# Redesigning a minibinder against the ferric uptake regulation protein

Our target was the bacterial ferric uptake regulation protein.

Target sequence: MCNDDPGEGAVSEPVNIEEVLERFHERLSEEGLKSTRQRDIIVETFFRLNKHISVEELLDAVREKASHIGYATVYRTLKLLVEYSFAHPRQFGDGQTRYDPMAEEDDEHDHLICVTCRRVVEFDDPVVQARIEQIARELGPFELSRRRLELYARCTADPCPYRDAAGG

Starting minibinder: GPIEAFFDFMLKQAEKFSKNGEFTESGKAKLYLALAENEEMRKYLEDDRYEDMFYEFVEDLEGDR

Every structure and every effect on binding here was predicted by computer, so take them as plausible estimates rather than measurements.

## 1. L61Y/R65P

We begin with L61Y/R65P, which was predicted to be damaging. In the starting design, our initial reference, the binder's Leu61 lay in helix 4 against target Arg76, while its terminal Arg65 only grazed target Lys34. The variant could not be placed reliably on the target. A bulky tyrosine may have crowded Arg76, or proline may have constrained the tail.

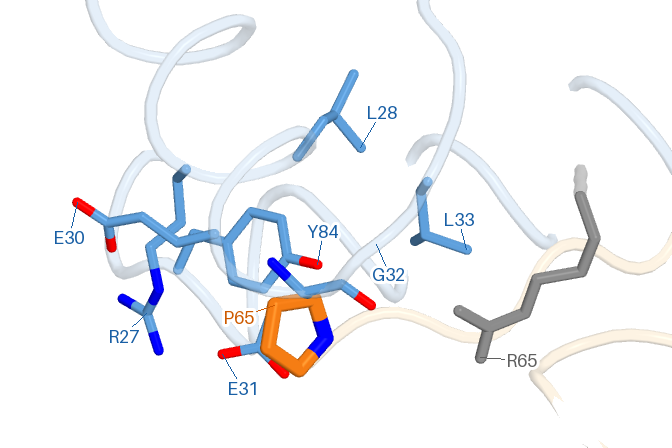
R65P near target Glu31, Gly32 and Leu33, overlaid on the earlier pose, with the old side chain gray, the new one orange and target residues blue. Dashes in these pictures mark polar contacts in a single prediction; a bond that most other predictions lack is treated as absent in the text.

## 2. L11F/D64E

The pair L11F/D64E brought a predicted loss. Leu11, in binder helix 1, had rested on target Tyr75 and Lys79. Binder Asp64 had touched target Leu33, shared a backbone hydrogen bond with Lys34 and formed salt bridges with Arg39 and Arg76. No dependable complex emerged. Glutamate keeps the charge but reaches farther, and phenylalanine adds a rigid ring, so either might have spoiled a close fit.

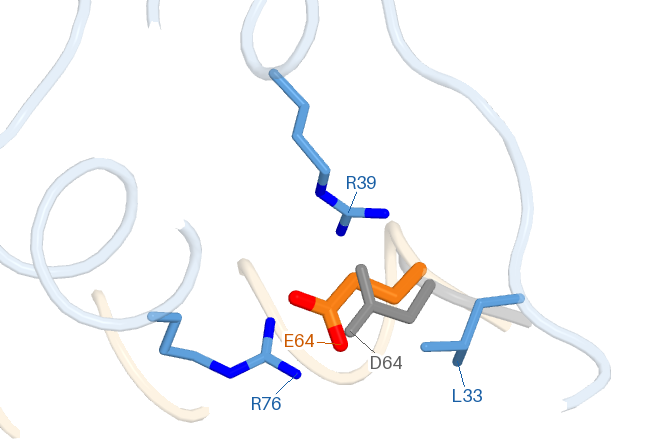
D64E overlaid on the earlier pose, with target Leu33, Arg39 and Arg76.

## 3. I3V/E4S/R65S

Shortening side chains with I3V/E4S/R65S was predicted to be damaging. Near the start of helix 1, binder Ile3 and Glu4 had leaned on target Tyr71 and Tyr75, respectively. Smaller residues might cover those rings less well, but the variant's position was too uncertain to tell, and the tail had changed too. The starting design remained the reference.

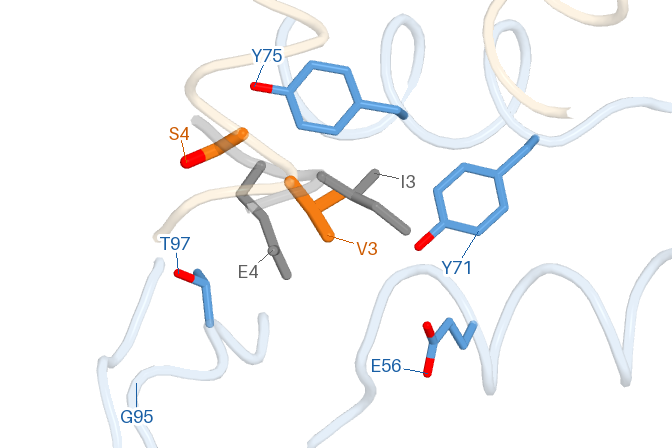
E4S and I3V with target Glu56, Tyr71, Tyr75, Gly95 and Thr97.

## 4. F7M/E56D

With F7M/E56D came a predicted gain, and this design became the reference. In helix 1, binder Met7 touched target Tyr71, Ala72 and Tyr75, just as phenylalanine had. In helix 4, Asp56 stayed against target Gly70 and Ala72, but exchanged glutamate's hydrogen bond to the Gly70 backbone for bonds to Thr73 and the Ala72 backbone. Flexible methionine may have settled more easily among the rings, though we cannot divide the credit between the replacements.

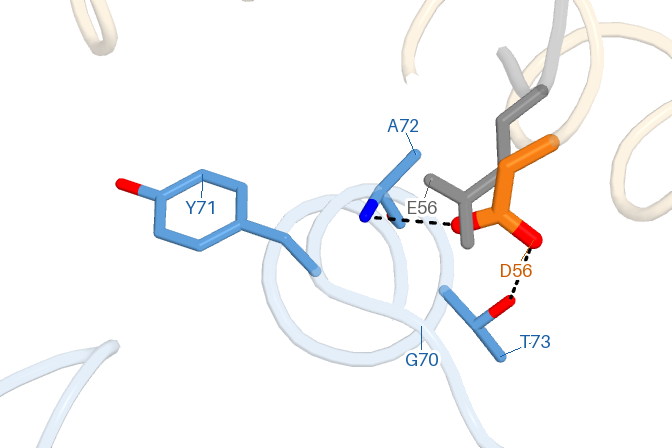
E56D beside target Gly70, Tyr71, Ala72 and Thr73.

## 5. D8F/D56W/L61Y

Introducing aromatic rings through D8F/D56W/L61Y was predicted to be severely damaging. Binder Asp8 had hydrogen-bonded to target Tyr75 and paired with Lys79, Asp56 had bonded to target Ala72 and Thr73, and Leu61 had lain against target Arg76. No trustworthy arrangement was found. Trading carboxylates for large rings probably removed polar anchors and added crowding at once.

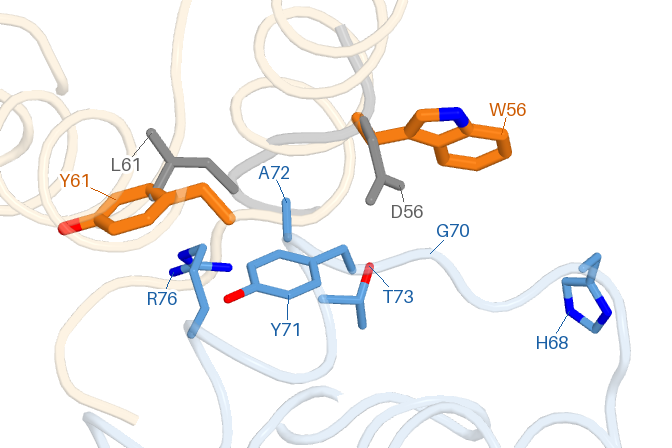
D56W and L61Y overlaid on the earlier pose, with target Gly70 through Thr73 and Arg76.

## 6. G1S/I3P/M53I

G1S/I3P/M53I was predicted to be advantageous, and all three replacements were carried forward. Binder Ile53, in helix 4, sat against target Tyr71, which methionine had only brushed. Pro3 kept isoleucine's contact with that ring, while Ser1 merely skimmed target Gly95. Binder Asp56 also gained a hydrogen bond to the Tyr71 backbone. Better enclosure of the tyrosine could explain the gain, as could proline's suitability for the first turn of a helix.

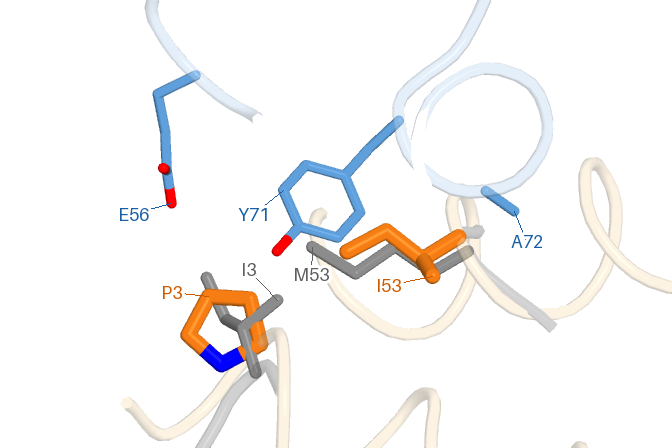
M53I and I3P with target Glu56, Tyr71 and Ala72.

## 7. D8E/L11Q

For D8E/L11Q, the outcome was a predicted loss. The longer Glu8 gave up the binder's hydrogen bond from that position to target Tyr75. Gln11 hydrogen-bonded to target Arg76, but no longer lay across Tyr75, Arg76 and Lys79 as leucine had. Elsewhere, binder Asp60 lost its close fit against Arg76, and Asp64 its contact with target Leu33. The new polar bond apparently could not repay these losses.

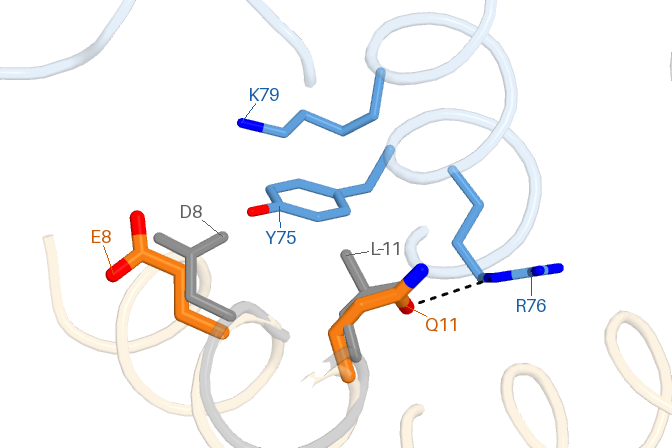
L11Q and D8E facing target Tyr75, Arg76 and Lys79.

## 8. L11V/F57I

A large predicted loss followed L11V/F57I. Binder Val11 kept leucine's partners, but Ile57, in helix 4, touched target Ala72 instead of Arg76. An aromatic face suits arginine's flat, charged end, so removing the phenylalanine may have been costly.

Other contacts shifted as well. Binder Ser1 bonded to the target's Glu56, Pro2 took over from Pro3 against target Tyr71, and binder Asp56 lost its bonds to the backbone of target Ala72 and Thr73. We cannot blame either replacement alone.

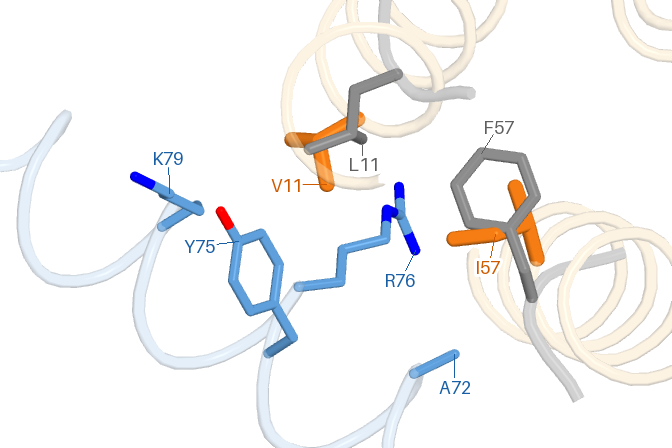
L11V and F57I with target Ala72, Tyr75, Arg76 and Lys79.

## 9. P3F/M7E/L61K

P3F/M7E/L61K was predicted to be highly damaging, and it left the binder without a well-defined position. Binder Pro3 had touched target Tyr71, Met7 had nestled among Tyr71, Ala72 and Tyr75, and Leu61 had met Arg76. Glutamate would put a charge into a largely nonpolar patch, lysine would bring positive charge near arginine, and phenylalanine would need more room than proline. Any of these could have contributed.

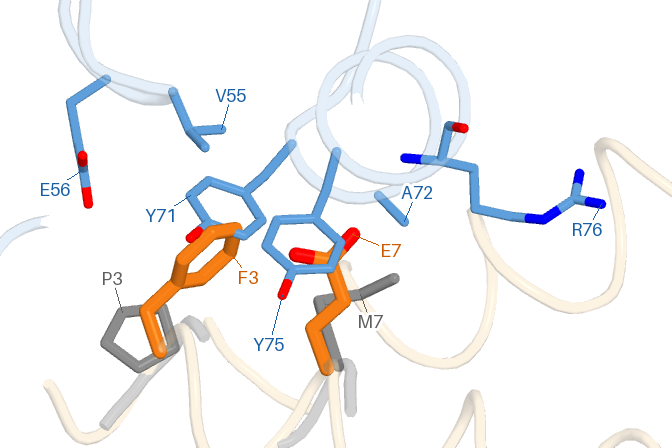
M7E and P3F overlaid on the earlier pose, with target Val55, Tyr71, Ala72 and Tyr75.

## 10. L61A

On its own, L61A was predicted to be damaging. Alanine scarcely reached target Arg76, where leucine had made close contact. The binder's Phe57 backbone gained a hydrogen bond to that arginine, but binder Asp64 lost its salt bridges to target Arg39 and Arg76 and its contact with Leu33. This suggests that leucine helped hold the end of helix 4 in place.

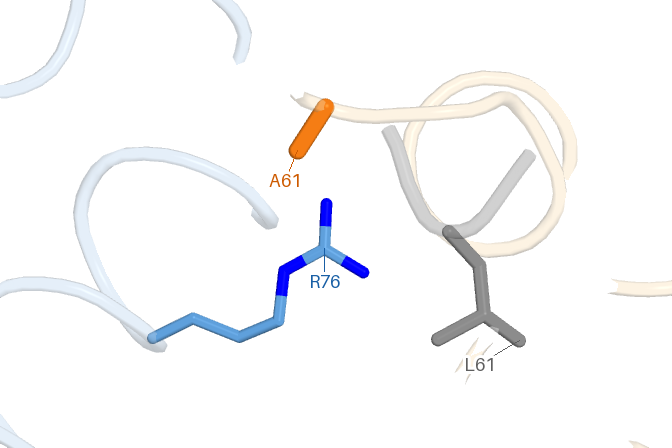
L61A beside target Arg76, with the old binder overlaid on the new pose.

## 11. E4Q/L61I

Even the conservative pair E4Q/L61I gave a predicted loss. Binder Gln4 still lay against target Tyr75, and Ile61 against target Arg76, so the contacts offer no explanation. The missing negative charge might have mattered, as might isoleucine's branching close to the helical backbone. Design 6 remained the reference.

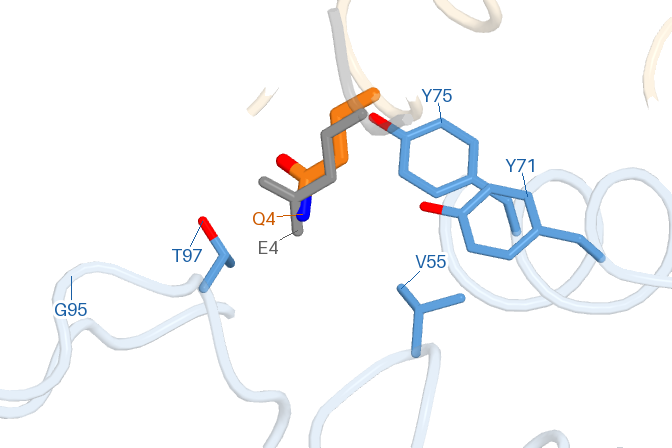
E4Q among target Val55, Tyr71, Tyr75, Gly95 and Thr97.

## 12. L11M/G63N

The replacements L11M/G63N were predicted to be advantageous and entered the reference together. Binder Met11 kept leucine's contacts with target Tyr75, Arg76 and Lys79, and nearby Met7 now reached Arg76 too. In helix 4, Asn63 came only fleetingly near target Lys34 and Thr36, as glycine had. An unbranched, pliable side chain at position 11 may have fitted this surface better, although asparagine could have helped by restraining the backbone.

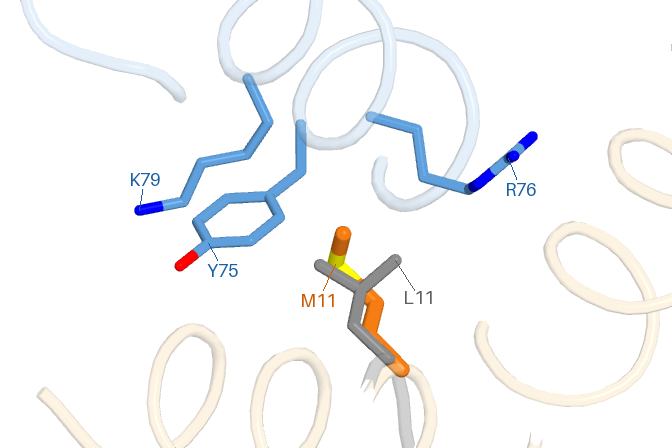
L11M against target Tyr75, Arg76 and Lys79.

## 13. D56E

Restoring glutamate with D56E produced a predicted gain, giving us a new reference. Binder Asp56 had bonded to the backbone of target Ala72 and Thr73. Glu56 instead engaged the backbone of Gly70, Tyr71 and Ala72, while still hydrogen-bonding to Thr73. These target residues lead into a helix, whose exposed backbone NH groups suit a carboxylate, and the longer reach seemed to help here.

Binder Asp60 also gained a bond to target Thr73, while Arg65 met target Leu33 and bonded to the Glu31 backbone. Looking back, design 4 may have owed its gain to Met7, though the surroundings had since changed.

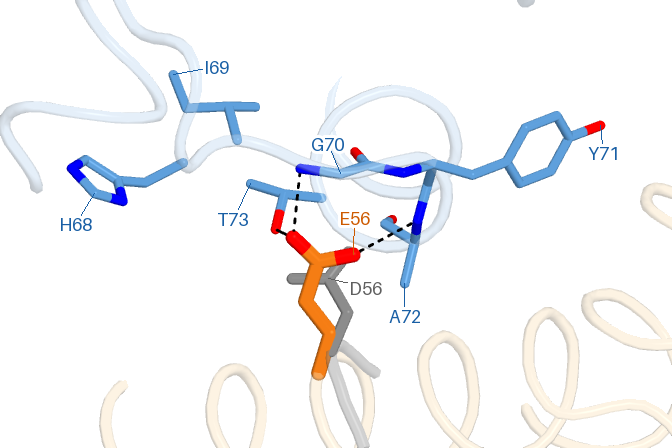
D56E beside the target stretch from His68 to Thr73.

## 14. L61A

Repeated in this newer reference, L61A was predicted to be strongly damaging. Binder Leu61 had by now only a marginal contact with target Arg76, as did alanine. Yet binder Asp60 lost its snug fit against Arg76, and Asp64 lost both its contact with target Leu33 and its backbone bond to Lys34. Binder Glu56 did gain a bond to the target's Thr73 backbone. Again, leucine appeared to matter by supporting its neighbors.

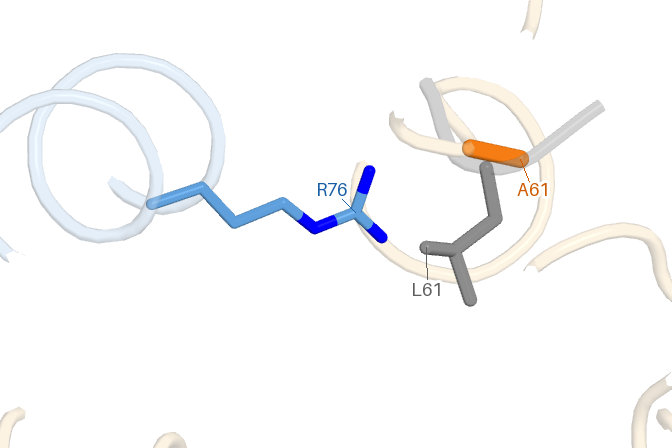
L61A next to target Arg76.

## 15. I53T/D60F/R65Y

I53T/D60F/R65Y led to a heavy predicted loss, with no credible placement on the target. Binder Ile53 had covered target Tyr71, and Asp60 had hydrogen-bonded to target Thr73 and formed a salt bridge with Arg76. Binder Arg65 had engaged the target loop region from Glu31 to Lys34. Phenylalanine can supply neither of aspartate's polar interactions, which is a likely cause, though all three sites were altered.

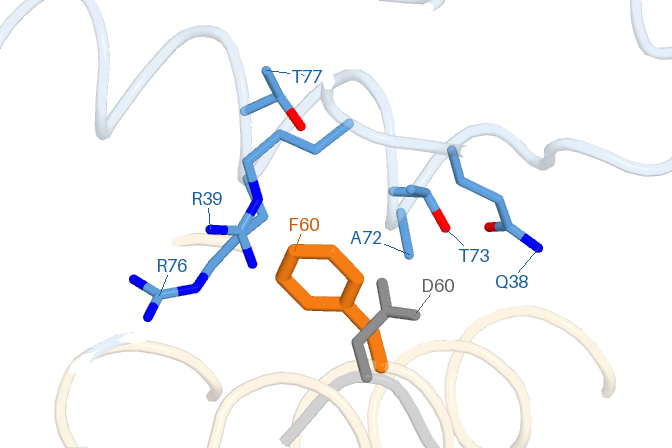
D60F among target Arg39, Ala72, Thr73, Arg76 and Thr77.

## 16. I53S/E56W/D60S

The combination I53S/E56W/D60S was likewise predicted to be very damaging, and its binding arrangement remained unresolved. Serine offered little to cover target Tyr71 in place of binder Ile53. Tryptophan could not reproduce the bonds from binder Glu56 to the target backbone, and Ser60 lacked the charge to pair with target Arg76. Helix 4 had presumably lost its main anchors together.

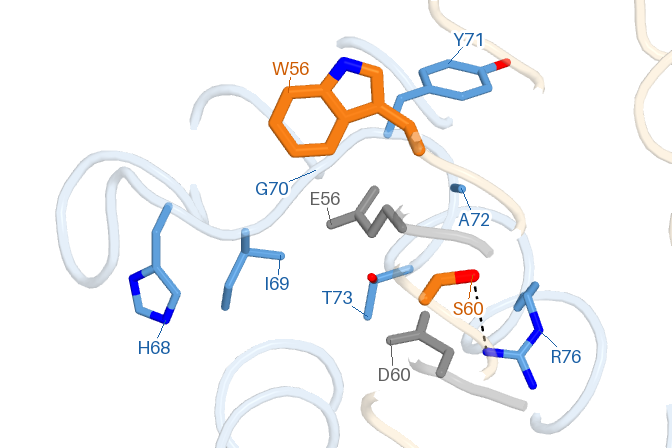
E56W and D60S overlaid on the earlier pose, with target His68 through Thr73 and Arg76.

## What this target wants from a binder

The best overall was design 13, a large predicted gain over the start, with a confidently modelled interface. It carried G1S/I3P/F7M/L11M/M53I/G63N, with position 56 back at glutamate.

Final sequence: SPPEAFMDFMMKQAEKFSKNGEFTESGKAKLYLALAENEEMRKYLEDDRYEDIFYEFVEDLENDR

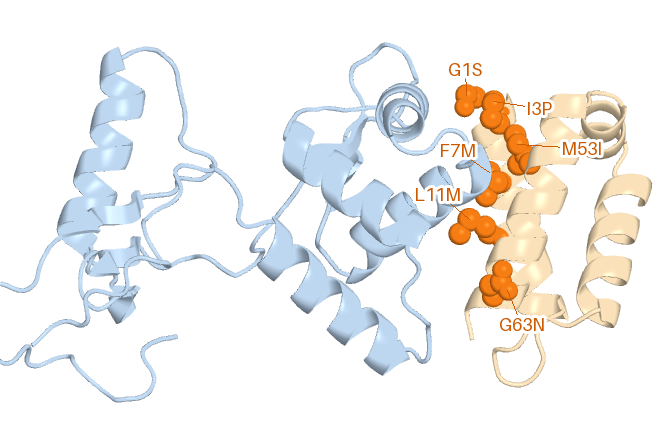
The whole final complex, with the target pale blue, the binder pale orange and side chains that differ from the start as orange spheres.

The predictions favored nonpolar cover for the target surface formed by Tyr71, Ala72, Tyr75, Arg76 and Lys79. The binder supplied it with compact Pro3 and Ile53, flexible Met7 and Met11, and aromatic Phe57. Glu4 lay alongside Tyr75, and Asp8 hydrogen-bonded to it.

They also favored a row of acids along binder helix 4: Glu56 for the target backbone from Gly70 to Ala72, Asp60 for target Thr73 and Arg76, and Asp64 for target Arg39 and Arg76. Binder Leu61 seemed to support that row, and Arg65 extended the interface to target Glu31 through Lys34.

As for what to avoid, the predictions went against designs that replaced those acids with aromatic rings, put charged or polar residues at binder positions 7, 11 or 53, or gave up Phe57 or Leu61. Most of that evidence came from combined replacements. The single replacements made the clearest case: keep glutamate at binder position 56 and leucine at 61.